The target was a WXG100 family type VII secretion target from Chloroflexus.

Target sequence: MSGPHDVYWDWGAANDAIGALRRLAGELDSAANCRARATTELLGSWEGPRQQEWIARYATIQAASIRLRERCLQVANAIAQASDRARAEQDRINRMRAEQERLAQQQH

Starting minibinder sequence: SEEEAVELGKELYEKYKDDPEIKKAHKAYQIVLKDFPDSPEIKRTAGVTFLYFLGKKADPKIGQKIVDAFLQ

A model of the two together, with the target as the first chain:
Amino acid sequence: MSGPHDVYWDWGAANDAIGALRRLAGELDSAANCRARATTELLGSWEGPRQQEWIARYATIQAASIRLRERCLQVANAIAQASDRARAEQDRINRMRAEQERLAQQQH
Amino acid sequence: SEEEAVELGKELYEKYKDDPEIKKAHKAYQIVLKDFPDSPEIKRTAGVTFLYFLGKKADPKIGQKIVDAFLQ
Repeated sequence: MSGPHDVYWDWGAANDAIGALRRLAGELDSAANCRARATTELLGSWEGPRQQEWIARYATIQAASIRLRERCLQVANAIAQASDRARAEQDRINRMRAEQERLAQQQH
Repeated sequence: SEEEAVELGKELYEKYKDDPEIKKAHKAYQIVLKDFPDSPEIKRTAGVTFLYFLGKKADPKIGQKIVDAFLQ
């Protein structure tokens, strides 16, 4: 029976998840900036009784977009931290195996 | 709505589930579900991300509509 098991962690899937989350965060930021510019141009050329409803809806959408962007980045960082923990555990296992080999060779 | 986005995502997944890029994205989503079981917001965020890229596979405008549904 060999020593401790290698860590089960799908490094490719983790990297893909981090990349996808960071890309969506960037796209949310770009969309929010475009939305801000369009809103500024509209308000500079229009006033009406429904303007306040539109401004409130815009603010709600912007806040939700900012929150989702922040969450995407938080999830990406959490996955990166999980990957770091998995690598540290694999490094510990590798050191244990090397020590076991060294001790076995000493016995001969 | 969020419900409509989820149902559309299910239809698109059945259509594209054998696509190599969708298989990678689905595996990445599954790793989040398994490793963050007590974090509903983390799981929701990963789900929105998967649905976004799944929708983009069909049409970039569909990907954006999916994200918009979750913003409202």

All structures and binding outcomes here were predicted in silico, not measured.

## Mutant 1

Changing the binder's Ala28 to Ile in helix 2 and Gln72 to Val at its C-terminus gave a predicted loss in binding. Ala28 had rested against target Asp16 and Ala17, while Gln72 had only grazed target Ile61. The mutant could not be placed reliably on the target, so crowding by the branched isoleucine was only a possible cause. The starting design remained the parent sequence.

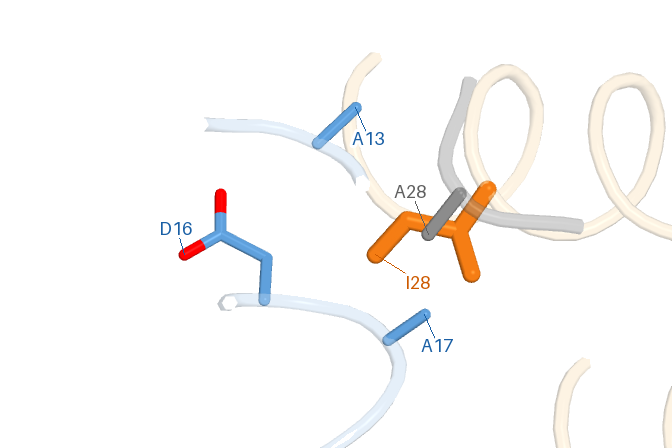
Ala28 to Ile beside target Ala13, Asp16 and Ala17, with the old side chain gray, the new one orange and target residues blue. The close-ups each come from a single predicted structure, whose polar contacts are dashed; only those that persist from model to model count as bonds in the text.

## Mutant 2

Val48 to Ile, in helix 3, produced a predicted gain. Valine had scarcely reached target Leu68, whereas isoleucine packed against it, suggesting that the extra carbon filled a small hydrophobic gap. The mutation was carried forward.

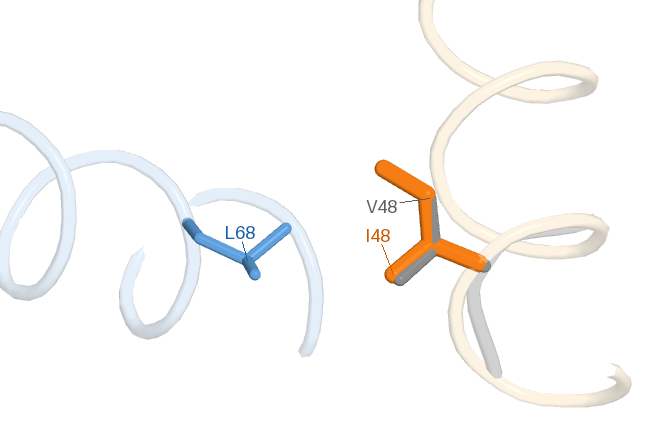
Val48 to Ile beside target Leu68.

## Mutant 3

A large predicted loss followed Thr49 to Leu and Tyr52 to Met, both in helix 3. Thr49 had lain against target Ala20, Leu21 and Leu24, and Tyr52 against target Leu24 and Glu27. No dependable binding pose emerged to explain the loss, and neither mutation was kept.

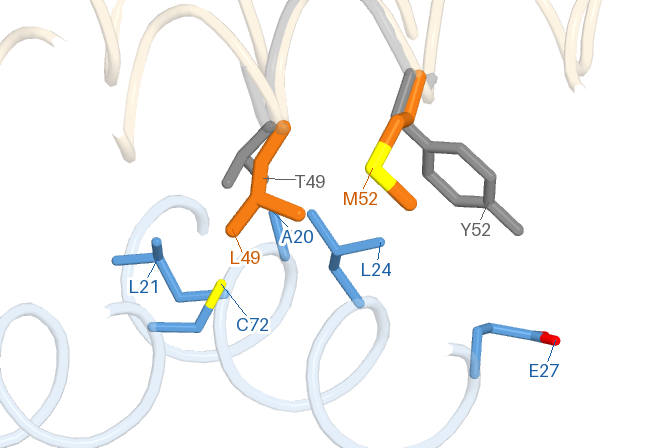
Thr49 to Leu and Tyr52 to Met, overlaid on the parent's pose, with target Ala20, Leu21, Leu24 and Glu27.

## Mutant 4

Thr49 to Met with Phe53 to Gln, also in helix 3, gave a large predicted gain. Met49 retained contact with target Ala20 and Leu21 but not Leu24. Gln53 only brushed target Ala20, where phenylalanine had covered both Ala20 and Arg23. Binder Lys27 also lost its packing against target Ala13, and binder Lys56 its salt bridge to target Glu27. These sparser contacts did not explain the gain. Both mutations entered the parent sequence.

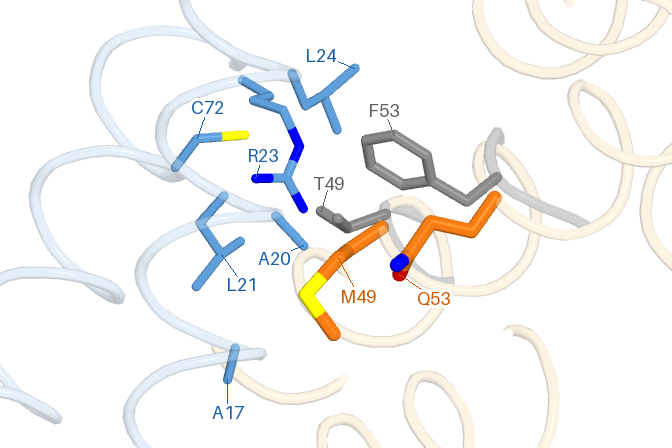
Thr49 to Met and Phe53 to Gln near target Ala20, Leu21, Arg23 and Leu24.

## Mutant 5

In helix 2, Ile31 to Phe and Asp35 to Asn brought a predicted gain. Phe31 kept isoleucine's contacts with target Trp9, Ala13 and Ala14 and added Asp10, while Asn35 met target Trp9 as aspartate had. A broader hydrophobic face beside the tryptophan, or one less charge there, may have helped. Both mutations were carried forward.

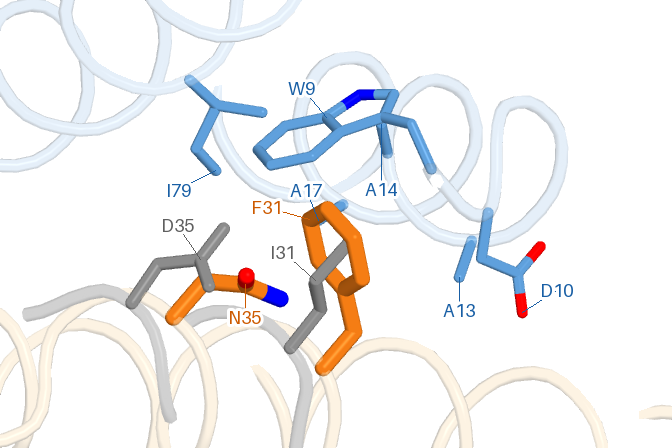
Ile31 to Phe and Asp35 to Asn near target Trp9, Asp10, Ala13 and Ala14.

## Mutant 6

Predicted binding was about unchanged by Phe31 to Met in helix 2 and Glu41 to Asp in helix 3. Met31 exchanged contact with target Asp10 for Ile79, and the shorter Asp41 lost the salt bridge to target Arg71. Either that bridge mattered little or the changes offset each other. The parent sequence was retained.

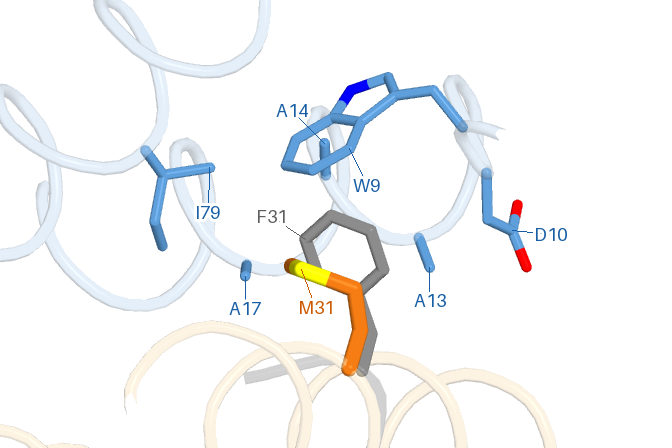
Phe31 to Met near target Trp9, Asp10, Ala13, Ala14 and Ile79.

## Mutant 7

Thr45 to Gln, in helix 3, made no appreciable predicted difference and was not kept. Glutamine touched the same target residues as threonine: Arg71, Cys72 and Val75. The site appeared to accept a longer polar side chain, although some neighboring contacts were lost, including that of binder Ile48 with target Leu68.

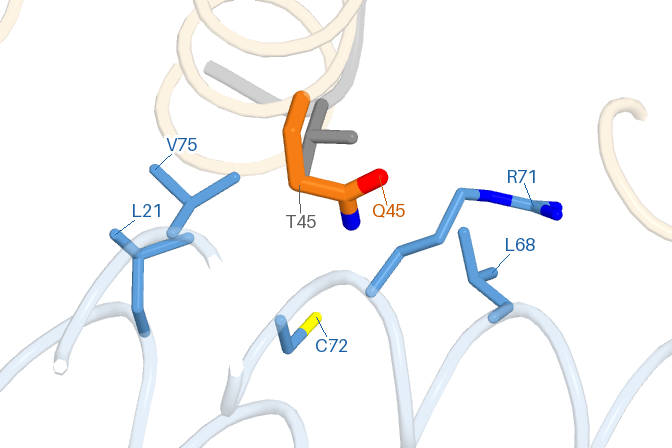
Thr45 to Gln near target Leu68, Arg71, Cys72 and Val75.

## Mutant 8

Two loop mutations, Phe36 to Met and Leu71 to Phe, led to a predicted loss. Met36 added target Val75 to the existing contacts with Ala78 and Ile79, and Phe71 reached target Leu28. However, binder Ile42 and Thr45 both lost their packing against target Val75, so the new contacts may have come at the expense of helix 3. The pair was dropped.

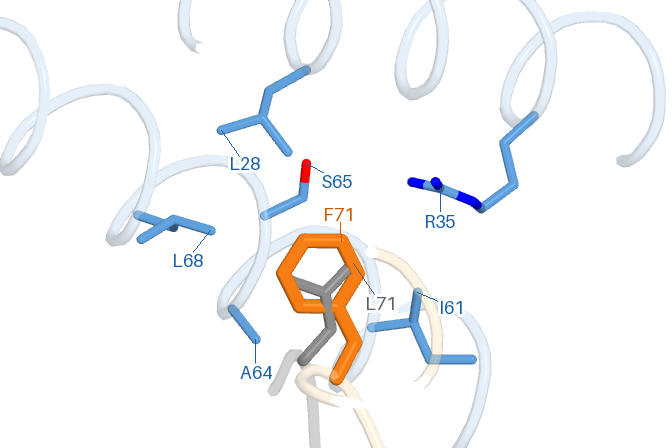
Leu71 to Phe near target Leu28, Ile61, Ala64, Ser65 and Leu68.

## Mutant 9

Leu71 to Ile, in the C-terminal loop, left predicted binding level with the parent sequence. Isoleucine lost target Ile61 but still met Ala64, Ser65 and Leu68, suggesting that either aliphatic shape suited this patch. Leucine was retained.

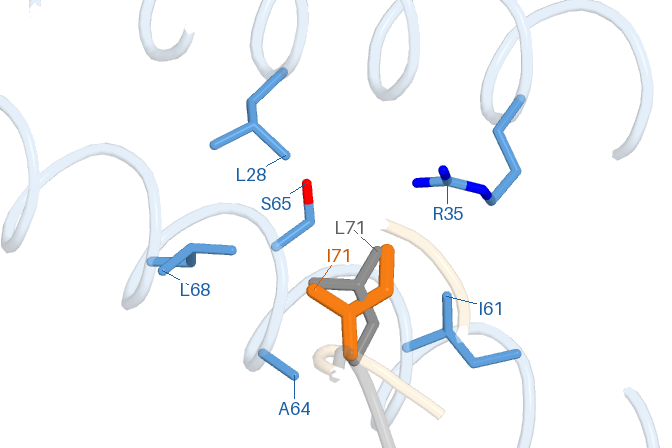
Leu71 to Ile near target Ile61, Ala64, Ser65 and Leu68.

## Mutant 10

Glu41 to Tyr and Ile42 to Met, in helix 3, resulted in a predicted loss. Tyr41 gave up the salt bridge to target Arg71, but packed against Arg71 and Val75 and hydrogen-bonded to Gln74. Met42 extended from target Val75 to Ala78, which binder Phe36 no longer contacted. The new side chains may have disturbed the existing fit, and neither was kept.

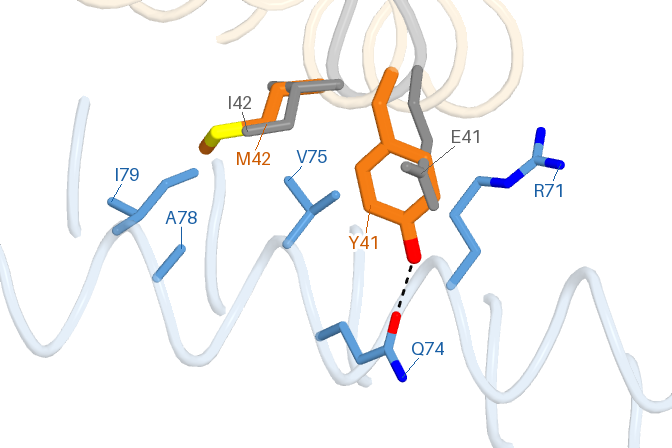
Glu41 to Tyr and Ile42 to Met near target Arg71, Gln74, Val75 and Ala78.

## Mutant 11

Reverting Met49 to Thr while changing Tyr52 to Phe was neutral for predicted binding. Both helix 3 positions kept their partners: target Ala20 and Leu21 for Thr49, and target Leu24 and Glu27 for Phe52. Neither methionine nor the tyrosine hydroxyl seemed essential. This hinted that Phe53 to Gln had mattered in mutant 4, although it was never tested alone. The parent sequence stood.

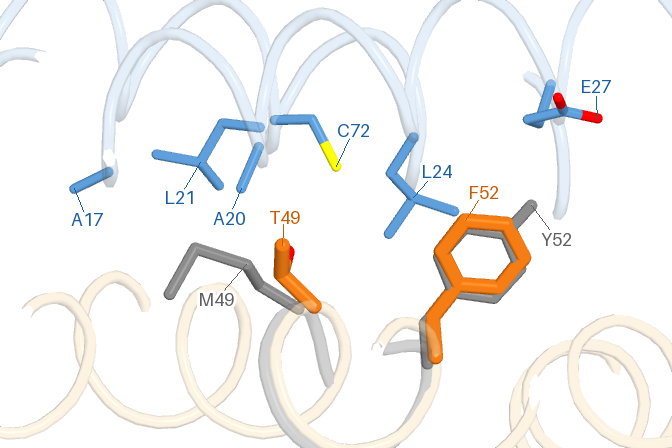
Met49 to Thr and Tyr52 to Phe near target Ala20, Leu21, Leu24 and Glu27.

## Mutant 12

With Glu41 to Gln and Tyr52 to Ser in helix 3, predicted binding held steady. Gln41 replaced the salt bridge to target Arg71 with a hydrogen bond, and the small Ser52 hardly reached target Leu24 and Glu27. Both the charge and the aromatic ring appeared dispensable in this combination. Neither mutation was adopted.

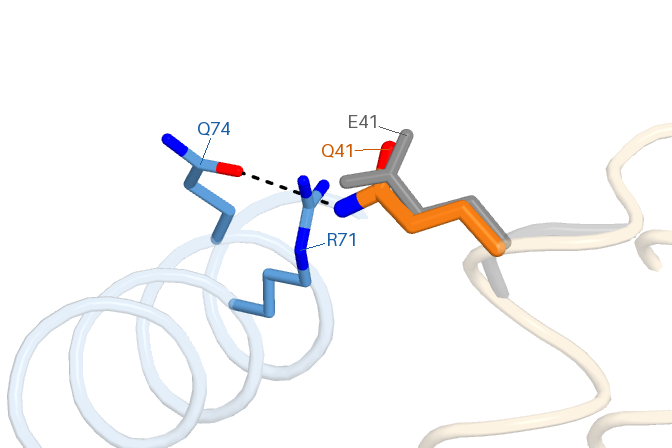
Glu41 to Gln beside target Arg71 and Gln74.

## Mutant 13

Ala28 to Leu in helix 2 and Met49 to Gly in helix 3 caused a large predicted loss. Leu28 added target Ala13 to alanine's contacts with Asp16 and Ala17. Gly49, lacking a side chain, lost target Ala20 and Leu21 and only skimmed Leu24. Crowding at position 28, a cavity at 49 or glycine's tendency to weaken helices could each have contributed. The pair was discarded.

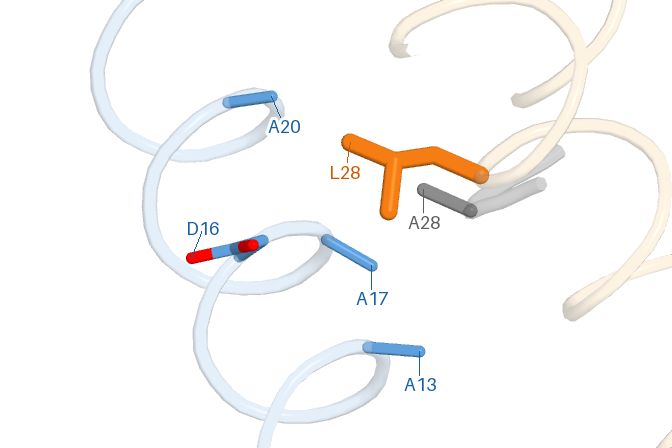
Ala28 to Leu near target Ala13, Asp16, Ala17 and Ala20.

## Mutant 14

Combining Thr45 to Trp in helix 3 with Leu71 to Ile in the terminal loop gave a predicted loss, and neither was kept. Trp45 spread beyond threonine's contacts to target Leu21, Leu24 and Leu68, while Ile71 traded target Ile61 and Ala64 for Leu28. Because Leu71 to Ile alone had been neutral, tryptophan was the likelier cause. Its bulk may have displaced its neighbors, as binder Glu41 and Ile48 lost their packing against target Arg71 and Leu68, respectively.

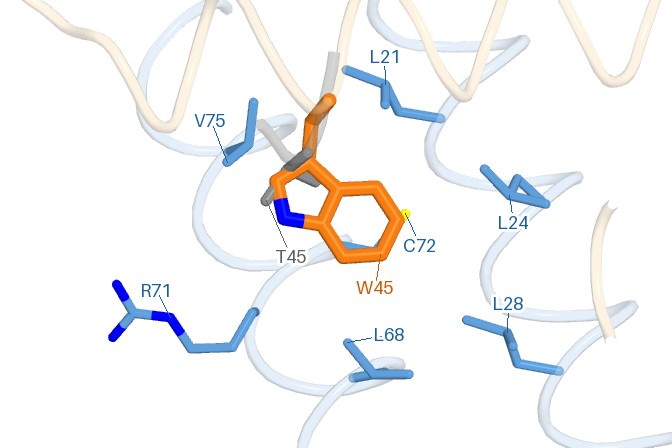
Thr45 to Trp near target Leu21, Leu24, Leu68, Arg71, Cys72 and Val75.

## Mutant 15

Lys27 to Asn and Phe31 to Trp, in helix 2, yielded no clear predicted change. Asn27 lost lysine's salt bridge to target Asp10. Trp31 kept phenylalanine's contacts and reached target Ile79, but binder Asn35 and Phe36 lost target Trp9 and Ala78, respectively. The larger ring seemed to redistribute the packing, and the parent sequence was retained.

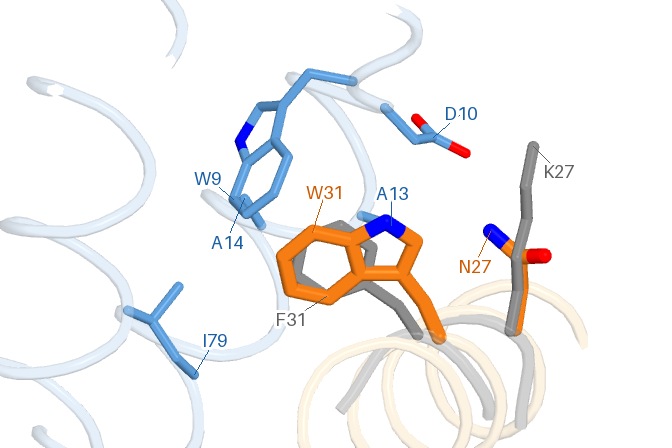
Phe31 to Trp and Lys27 to Asn near target Trp9, Asp10, Ala13 and Ile79.

## Mutant 16

Phe31 to Tyr in helix 2 and Leu71 to Phe in the terminal loop produced a large predicted loss. Tyr31 hydrogen-bonded to the backbone of target Asp10 but lost Ala14, and Phe71 exchanged target Ile61 for Leu28. Phe71 had also accompanied the loss in mutant 8, and placing a hydroxyl in the largely nonpolar site at position 31 may have added a cost. Neither mutation was tested alone or carried forward.

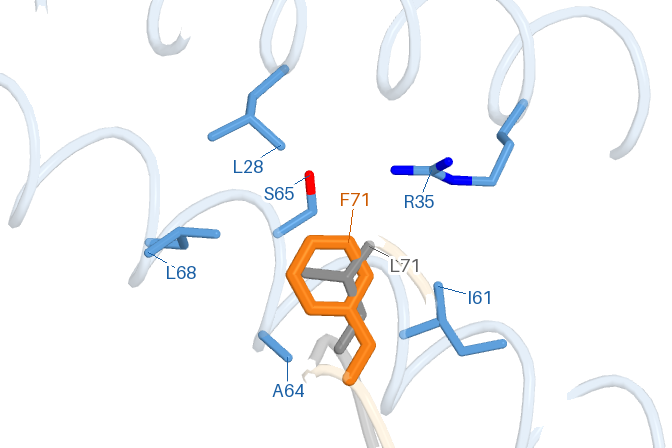
Leu71 to Phe near target Leu28, Ile61, Ala64, Ser65 and Leu68.

## Mutant 17

The loop mutation Phe36 to Gln left predicted binding much as it was. Glutamine kept target Ile79 and shifted from Ala78 to Val75, which binder Ile42 and Thr45 ceased to contact. The same two contacts had vanished in mutant 8, so their absence alone was unlikely to explain that loss. Phenylalanine was retained.

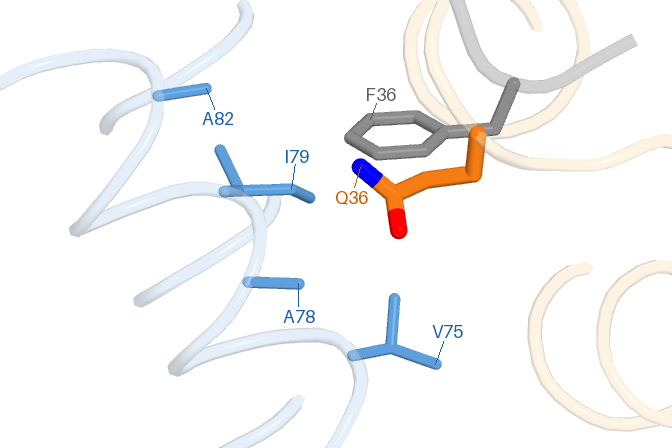
Phe36 to Gln near target Val75, Ala78, Ile79 and Ala82.

## Mutant 18

Pairing Phe31 to Trp in helix 2 with Tyr52 to Met in helix 3 led to a predicted loss. Trp31 again added target Ile79, and Met52 preserved tyrosine's contacts with target Leu24 and Glu27. Comparison with mutants 3 and 15 cast suspicion on methionine, but the contacts did not explain why it should fare worse than serine. Both mutations were dropped.

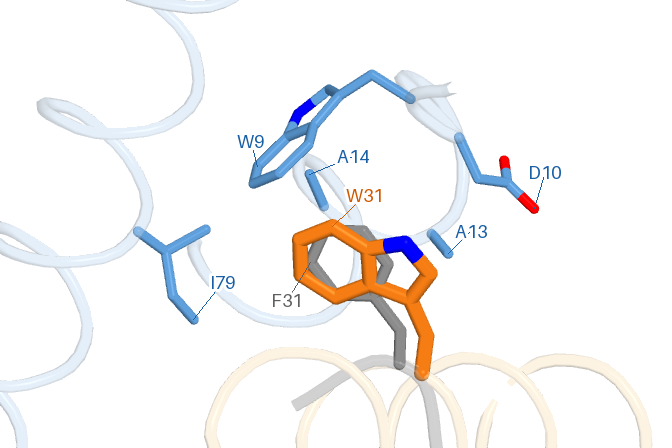
Phe31 to Trp near target Trp9, Asp10, Ala13, Ala14 and Ile79.

## Mutant 19

Thr45 to Ile in helix 3 and Gln72 to Ser at the C-terminus had little predicted effect and were not kept. Ile45 matched threonine's contacts with target Arg71, Cys72 and Val75, while Ser72 lost a marginal contact with target Ile61. Neither the threonine hydroxyl nor the terminal glutamine appeared important.

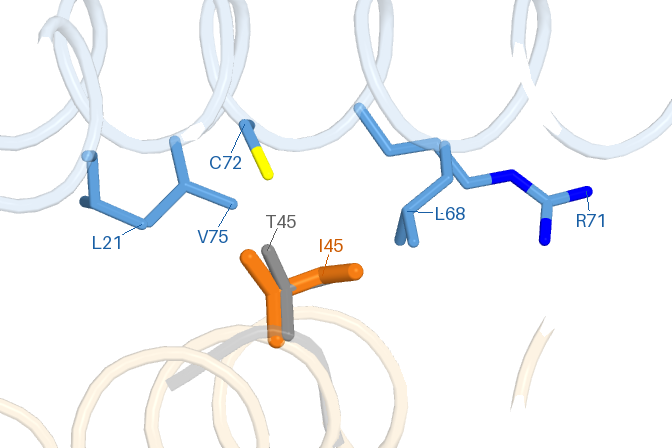
Thr45 to Ile near target Leu68, Arg71, Cys72 and Val75.

## Final design and target preferences

The best design was mutant 5, which carried Ile31 to Phe, Asp35 to Asn, Val48 to Ile, Thr49 to Met and Phe53 to Gln. It showed a large predicted gain over the start, and its interface was modelled with confidence.

Final sequence: SEEEAVELGKELYEKYKDDPEIKKAHKAYQFVLKNFPDSPEIKRTAGIMFLYQLGKKADPKIGQKIVDAFLQ

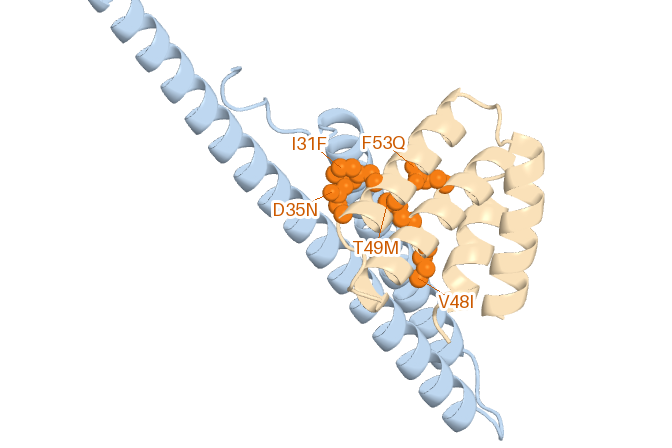
The final complex, with the target pale blue, the binder pale orange and side chains that differ from the start as orange spheres.

The predictions favored a mostly hydrophobic interface carried by binder helices 2 and 3 and the C-terminal loop. On helix 2, they favored alanine at 28 against target Asp16 and Ala17, and a large nonpolar residue at 31, paired with a neutral Asn35, beside target Trp9. On helix 3, they favored isoleucine at 48 against target Leu68, the only gain traced to a single mutation. They also supported a moderate side chain at 45 over target Cys72 and Val75, and methionine or threonine at 49 against target Ala20 and Leu21, together with glutamine at 53. Leucine or isoleucine at 71 suited target Ala64, Ser65 and Leu68. Binder positions 27, 36, 41 and 52 tolerated some polar replacements, and the salt bridges from 27 and 41 appeared optional.

The predictions argued against tryptophan at binder position 45. Less certainly, because the mutations came in pairs, they disfavored larger residues at 28, tyrosine at 31, Tyr41 with Met42, glycine or leucine at 49, methionine at 52 and phenylalanine at 71. Overall, they favored side chains sized to their sites, and extra contacts from added bulk often came with weaker predicted binding.